Q: A cysteine sits in a loop of this site, between a leucine and a glycine. The target is a TusA family sulfurtransferase from Bartonella, and the binder is an antibody Fv.

Target: MRRLLRRQANHKQRNRSGNYLVVEKSFIYDLCGLKCPLVLLKARKKRHLLPNNITLVILSDDPLAPLDIANYCQHNNYDFKKRLENHIHHLFIIPRQNT

Starting design: VH: EVQLVESGGGLVKPGGSLKLSCTASGFTFSTSSMSWVRQTPEKRLEWVAFITSSGSLTYYPDTVKGRFTISRDNAENTLYLQMSSLKSEDTAIYYCARNRAQVFEYWGLGTTLTVSS VL: DIQMTQSPSSLSASLGGRVTITCKASQDIDGEVAWYQHKPGKGPRLLIHYTSTLQPGIPSRFSGSGSGRDYSFSISNLEPEDVATYYCLQNSLGYSFGAGTKLELK

Computed backbone of the complex, before any changes:
């Protein structure tokens, strides 16, 4: 697993204002073309496989996916962020860090 | 009809650079994640780069990381692969591919890179 | 890395026959496997994704099955157009292809 996560290379993300964000480890899971509830089921299963220091980023063109993933994050105490870029939802499932 | 047409392949010496292009039609390019995948002379297939539809996220395997850069121009429906510090192991047919549901759904015909002294 | 061990490396079979190609993953990939056909001078063609789901336009004589680490791909009622090299792909964690299986007809 760790060797494959290194292939999910560090990347740069921008907030809405275009500011450079600190590079974080993430895993991109492209679920475009799939419909809920399958999007949620696959996202949940993949989240369980990933370490708690990895953000899971779901790509989806299903208009129901943002709601389903947001509810999943709420029930599982993950931070959630979303962006709509070129009609594709980018749904960030972010493990919370200890204080 | 989905079409992906790669170009820019050729013969390059070790340590050289080359930029590949891929033009796309028959689908909405600007909403599609894209990849480059190569076939070696030994007929092995290897993924080499991934880019999200907006270009905001890119990924590479360790074998090419730091040497290859994937980019896109959504206004021109064009995908690019900038390759530098080329090695003989980079000799391959390079394919442009459209990603969907985590697979390489459609592929171009390929363009050949030969890295040789 | 997840390694995909594909067998056999080559096959020879008769028209109308059936062949089976296998791929074994180095770890559980939860059905996230695809199968490709590749003919010289063309790009690879996606046949099957997620173990057994046929792409639109692909004949039902192509099939896939498996779970965990062990996956199979079969072609029934072989036709001359099936002469090609076939590859499995895991897409569970990154992307890894099998080494390929060259299919020829007798």
């Amino acid at each position: 697993m760790r060797r494959l996560l290194r292939r999910q290379a560090n990347h740069k993300q921008r907030n809405r204002s275009g500011n450079y964000l600190v590079v974080e480890k993430s895993f991109i899971y492209d679920l475009c073309g799939l419909k809920c509830p399958l999007v949620l089921l696959k996202a949940r299963k993949k989240r369980h496989l990933l370490p708690n220091n990895i953000t899971l980023v779901i790509l989806s063109d299903d208009p129901l996916a943002p709601l389903d993933i947001a509810n999943y994050c709420q029930h599982n105490n993950y931070d959630f962020k979303k962006r709509l870029e070129n009609h594709i939802h980018h749904l960030f499932i972010i493990p919370r860090q200890n204080t | 009809e989905v079409q992906l047409v790669e170009s820019g392949g050729g013969l390059v010496k070790p340590g050289g650079s080359l930029k590949l292009s891929c033009t796309a039609s028959g689908f909405t390019f600007s909403t599609s994640s894209m990849s480059w995948v190569r076939q070696t002379p030994e007929k092995r297939l290897e993924w080499v780069a991934f880019i999200t539809s907006s270009g905001s996220l890119t990924y590479y395997p360790d074998t090419v990381k730091g040497r290859f850069t994937i980019s896109r121009d959504n206004a021109e429906n064009t995908l690019y692969l900038q390759m530098s510090s080329l090695k003989s192991e980079d000799t391959a047919i390079y394919y442009c591919a459209r990603n969907r549901a985590q697979v390489f759904e459609y592929w171009g015909l390929g363009t050949t890179l030969t890295v040789s002294s | 890395d997840i390694q995909m061990t594909q067998s056999p490396s080559s096959l020879s079979a008769s028209l109308g026959g059936r062949v089976t190609i296998t791929c074994k993953a180095s770890q559980d990939i939860d059905g996230e496997v695809a199968w490709y056909q590749h003919k010289p001078g063309k790009g690879p063609r996606l046949l099957i994704h997620y173990t057994s789901t046929l792409q639109p336009g692909i004949p039902s004589r192509f099939s896939g099955s498996g779970s965990g680490r062990d996956y199979s791909f079969s072609i029934s009622n072989l036709e001359p157009e099936d002469v090609a090299t076939y590859y499995c792909l895991q897409n569970s964690l990154g992307y890894s292809f099998g080494a390929g299986t060259k299919l020829e007809l007798k």

How should I read the variants?

A: All structures and binding changes here are a computational model's predictions, not measurements. Each variant is compared with the template, the best design so far. Numbering runs sequentially along each chain. Binder residues carry VH or VL, and unlabelled ones, like that Cys32, belong to the target.

Q: What does VH S56G, in CDR-H2, do?

A: It is expected to reduce affinity. The serine hydrogen-bonds to Glu85 on a target strand, while glycine keeps no steady contact. The pose shifts, and VH Gln102 loses a bond to the Asp30 backbone. The missing hydroxyl and a more flexible loop may both contribute.

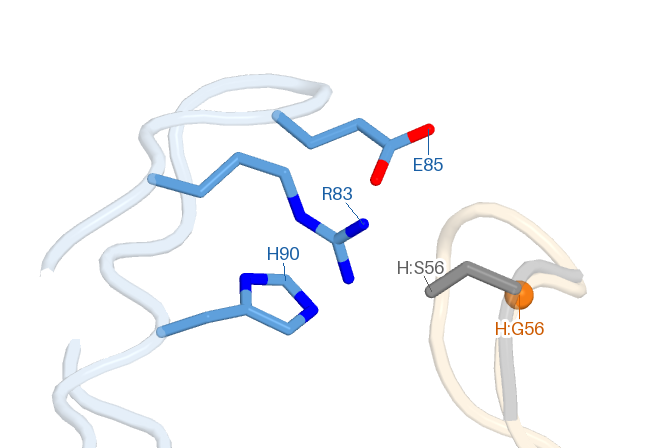
VH S56G is shown near Arg83, Glu85 and His90, with old side chains in gray, new ones in orange and target residues in blue. Here and below, any dashes link polar atoms that lie close in one sampled model; only those that persist from model to model count as bonds in the text.

Q: What about VH S53L/Y59R in CDR-H2, with VL D30S/L93P in CDR-L1 and CDR-L3?

A: Computed binding goes down sharply, and no reliable pose emerges. In the template, VH Ser53 grazes Glu85, Asn86 and Ile88, and VH Tyr59 rests against Gln8 and Ala9. VL Asp30 forms a salt bridge with Lys45, and VL Leu93 leans on Phe27. Charge pairing and packing change together, so no single mutation can be blamed.

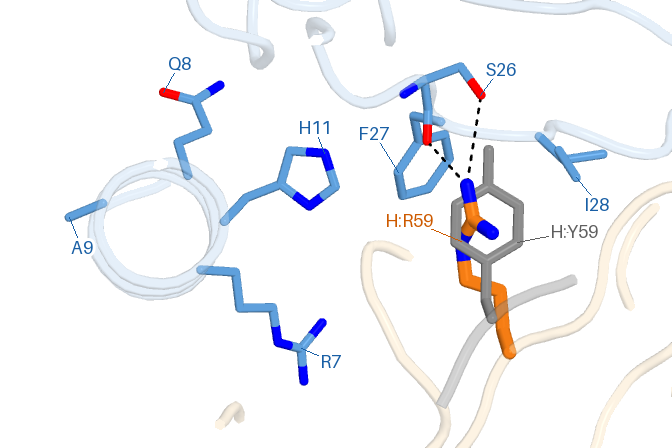
VH Y59R is shown among target residues including Gln8, Ala9 and Ile28.

Q: And VH S54N, in CDR-H2?

A: This is expected to reduce affinity greatly. The serine fits against Glu85 and hydrogen-bonds to it, but with asparagine the complex cannot be placed with confidence. Asparagine can donate hydrogen bonds too, so its size or geometry is the likelier problem.

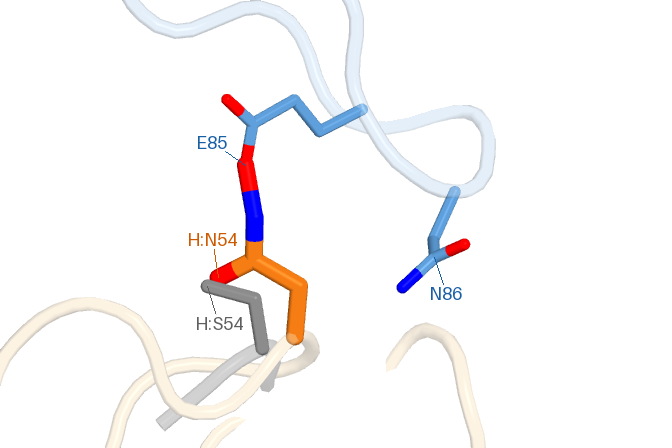
VH S54N is shown beside Glu85 and Asn86.

Q: How does VL S92L, in CDR-L3, fare?

A: Computed binding goes down. Serine bonds to the helical Lys46 through both backbone and side chain. Leucine keeps the backbone bond and packs against Leu49, but the pose moves and the VL Glu32 salt bridge switches from Lys46 to Lys42. The hydrophobic contact apparently does not repay the lost polar ones.

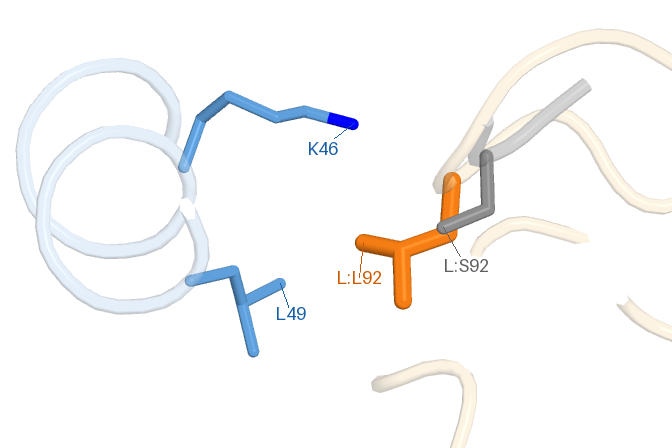
VL S92L is shown with Lys46 and Leu49.

Q: What follows from VH T58D/Y59I/N99D, in CDR-H2 and CDR-H3, with VL E32S in CDR-L1?

A: A large drop in computed binding. VH position 58 has no steady contact either way, and VH position 99 only skims Asp30 before and after. VH Ile59 gives up the tyrosine's packing on Gln8 and Ala9, while VL Ser32 loses the glutamate's hydrogen bond to Tyr29 and salt bridge to Lys46.

The pose shifts, also separating VH Arg100 from Asp61 and breaking the backbone bond between VH Ala101 and Cys32. Losing the glutamate, or adding negative charge near Asp30, could matter, but neither is isolated.

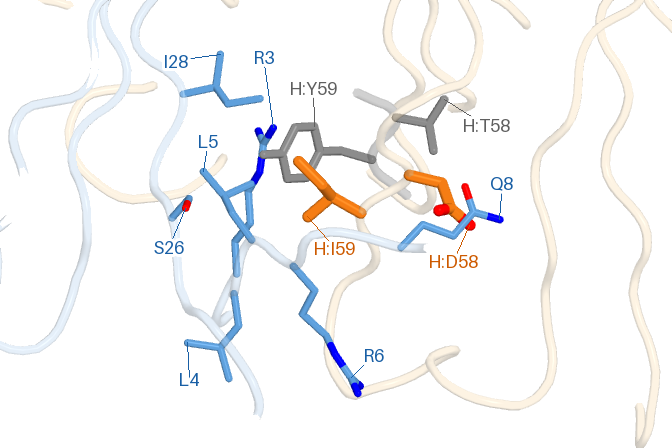
VH T58D/Y59I is shown near target residues including Arg6, Gln8 and Ile28.

Q: What is the result of VL Y95W, in CDR-L3?

A: It is expected to enhance affinity, and the variant becomes the template. Tyrosine only brushes Arg7, and tryptophan has no steady target contact, so contacts do not explain the gain. The larger ring might support the neighbouring loops.

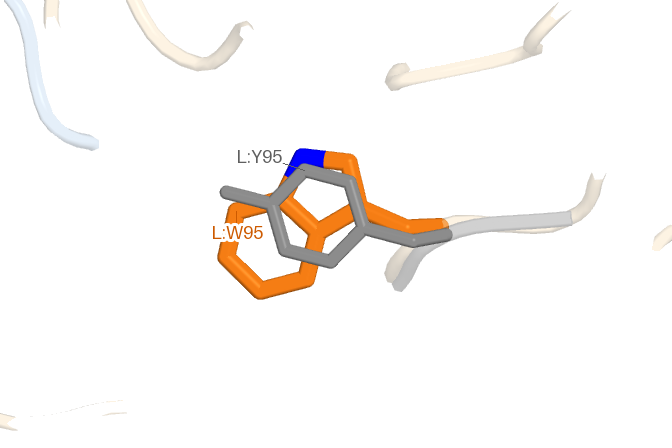
VL Y95W is shown with no target residue close enough to draw.

Q: And VH Y59L, in CDR-H2?

A: Computed binding is about unchanged, so the template stays. Tyrosine here lies against Gln8, Ala9 and Ile28, and leucine retains only Ile28. This suggests that the ring is dispensable while a hydrophobic side chain still reaches that strand residue.

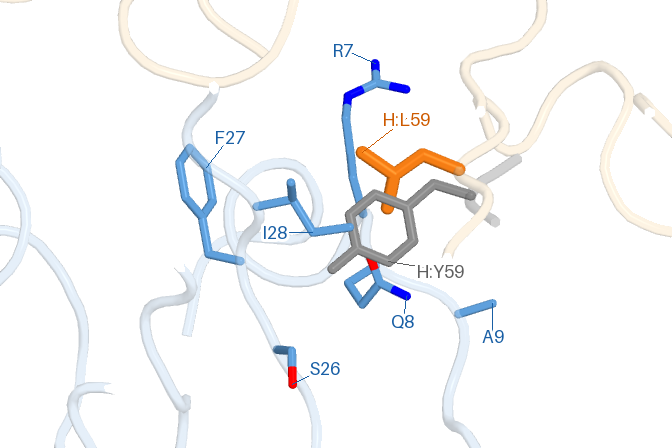
VH Y59L is shown among target residues including Gln8, Ala9 and Ile28.

Q: What happens with VL L93R, in CDR-L3?

A: The mutation is expected to reduce affinity. Leucine nestles against Met1 and Phe27, whereas arginine scarcely reaches Phe27. A charged side chain probably suits this nonpolar patch poorly.

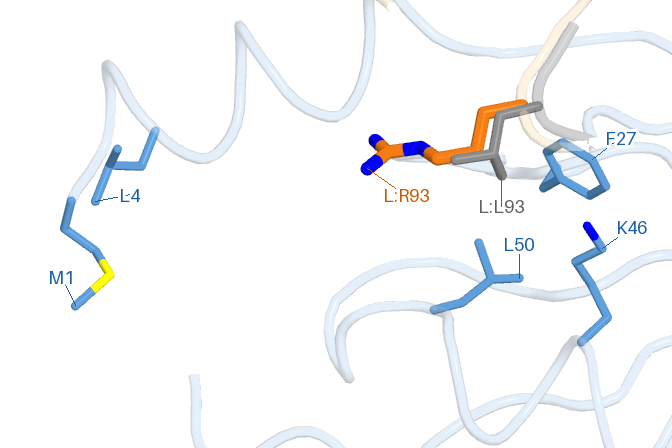
VL L93R is shown near target residues including Met1, Leu4 and Phe27.

Q: What about VL Y50V, in CDR-L2?

A: Computed binding holds roughly steady, and the mutation is not kept. Tyrosine makes only glancing contact with Lys42 and valine has no steady partner, so there seems little to lose. Elsewhere, VH Thr52 picks up packing on Leu59.

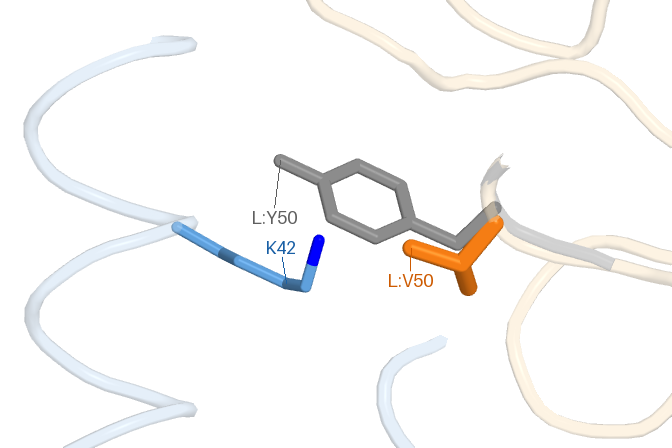
VL Y50V is shown near Lys42.

Q: How does VH T58I, in CDR-H2, compare?

A: Computed binding goes up, and the mutation joins the template. Threonine grazes Ala9, and isoleucine grazes Ala9 and Asn10. Meanwhile, VH Thr31 loses packing on His87 and VH Leu57 loses it on Ile28, so the contacts offer no clear reason for the improvement.

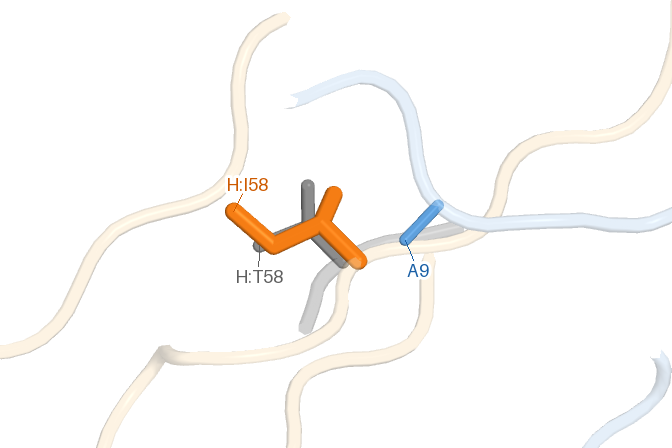
VH T58I is shown near Ala9.

Q: And VH R100Q, in CDR-H3?

A: It is expected to reduce affinity. Arginine lies against Cys32 and forms a salt bridge with Asp61, while the shorter, neutral glutamine only skims Asp30, Cys32 and Gly33. The pose shifts, costing the VH Ala101 backbone bond to Cys32 and VH Thr31 packing on Ile88. The salt bridge probably helps hold CDR-H3 against the cysteine loop.

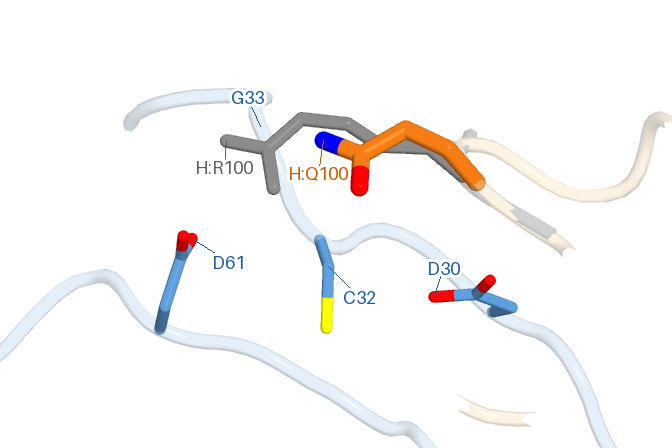
VH R100Q is shown with Asp30, Cys32, Gly33 and Asp61.

Q: What comes of VH T52V/A101M/E105Q, in CDR-H2 and CDR-H3, with VL T51A in CDR-L2?

A: Together they are expected to enhance affinity, and all enter the template. VH Val52 packs on Leu59 as threonine did. VH Met101 keeps alanine's backbone bond to Cys32 and adds packing on Gly33 and Leu34. The other two positions have no steady target contact before or after.

VH Arg100 also gains a backbone bond to Asp30, and VH Thr31 regains His87. Better nonpolar coverage of the cysteine loop is a plausible explanation, but the credit belongs to the set.

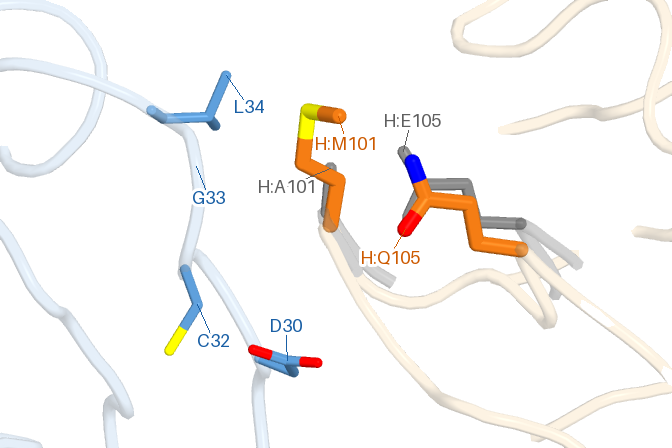
VH A101M/E105Q is shown with Asp30, Cys32, Gly33 and Leu34.

Q: What does VL S92R, in CDR-L3, do?

A: Computed binding goes down. Like leucine earlier, arginine keeps the backbone bond to Lys46 and reaches Leu49, but lacks serine's side-chain bond. VH Arg100 also loses its backbone bond to Asp30. Both replacements point to the value of a small hydroxyl beside this lysine.

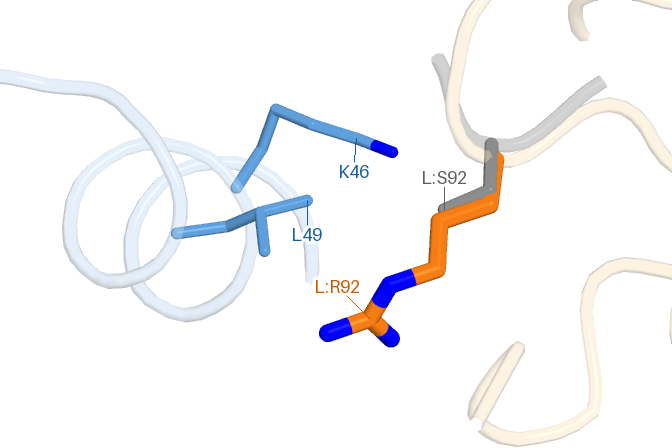
VL S92R is shown with Lys46 and Leu49.

Q: How about VH Q102A, in CDR-H3?

A: It is expected to reduce affinity severely. Glutamine's amide bonds to the backbone of Ile28 and Asp30, its own backbone pairs with Asp30, and it packs against Tyr29. Alanine merely brushes Asp30 and Leu31.

In the shifted pose, VH Tyr59 lets go of Ser26 and Ile28, and new contacts, such as VH Ser33 bonding to Asp30, do not compensate. The glutamine appears to anchor the binder by satisfying backbone groups along the strand's edge.

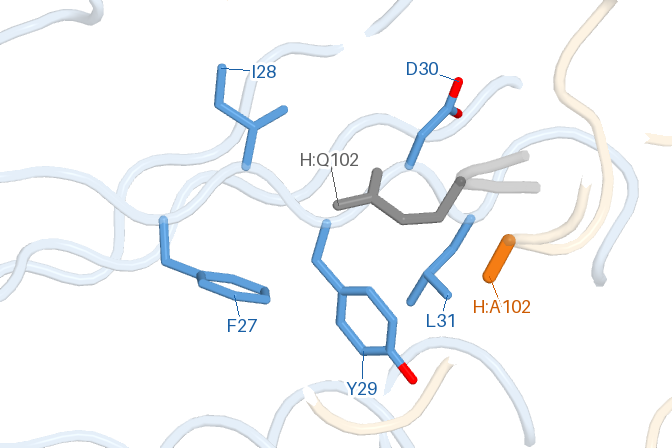
VH Q102A is shown beside the target stretch from Phe27 to Leu31.

Q: And VH S33Y, in CDR-H1?

A: Computed binding goes down steeply. Serine sits in light contact with Asp30 and Leu59, whereas tyrosine packs on Ile28 in an altered pose. VH Phe50 loses Ile28, VH Ser30 loses its backbone bond to Asn86, and VH Thr31 leaves His87. New bonds elsewhere, including a salt bridge from VL Asp30 to Lys42, fall short. The ring probably needs more room than this spot offers.

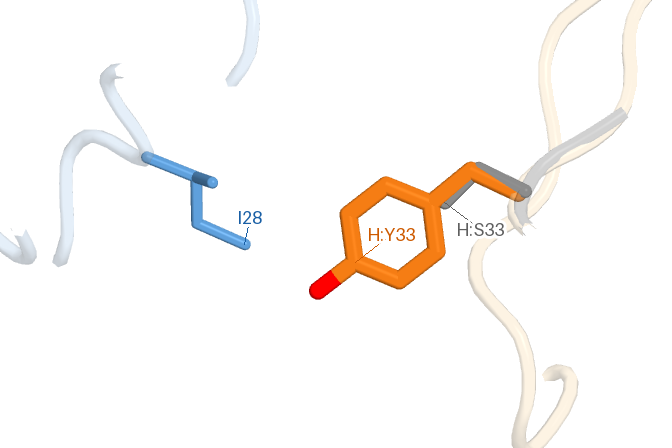
VH S33Y is shown near Ile28, with the old binder laid onto the new pose.

Q: Which design comes out best overall?

A: The one carrying VH T52V/T58I/A101M/E105Q and VL T51A/Y95W. Its computed binding is far above that of the starting design, and its interface is predicted with confidence.

Final design: VH: EVQLVESGGGLVKPGGSLKLSCTASGFTFSTSSMSWVRQTPEKRLEWVAFIVSSGSLIYYPDTVKGRFTISRDNAENTLYLQMSSLKSEDTAIYYCARNRMQVFQYWGLGTTLTVSS VL: DIQMTQSPSSLSASLGGRVTITCKASQDIDGEVAWYQHKPGKGPRLLIHYASTLQPGIPSRFSGSGSGRDYSFSISNLEPEDVATYYCLQNSLGWSFGAGTKLELK

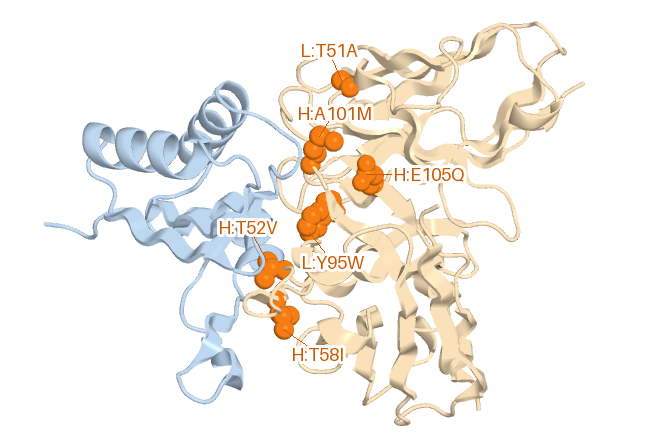
The whole final complex is shown with the target in pale blue, the binder in pale orange and side chains that differ from the start as orange spheres.

Q: What does this target want from a binder?

A: Around the cysteine loop, the predictions favor glutamine at VH 102 for the backbone of Ile28 and Asp30, and arginine at VH 100 for Asp61. Methionine at VH 101 covers Gly33 and Leu34, though its benefit is seen only in combination.

They also favor serines at VH 54 and VH 56 for Glu85, serine at VL 92 for Lys46, and leucine at VL 93 for Phe27. VL Asp30 and VL Glu32 pair with Lys45 and Lys46, but neither is varied alone. VL Trp95 and VH Ile58 are favored without a clear contact explanation, while VH 59 tolerates leucine and VL 50 valine.

The predictions argue against bulk at VH 33, VH 54 or VL 92, glycine at VH 56, positive charge at VL 93, and shortening the side chains at VH 100 or VH 102.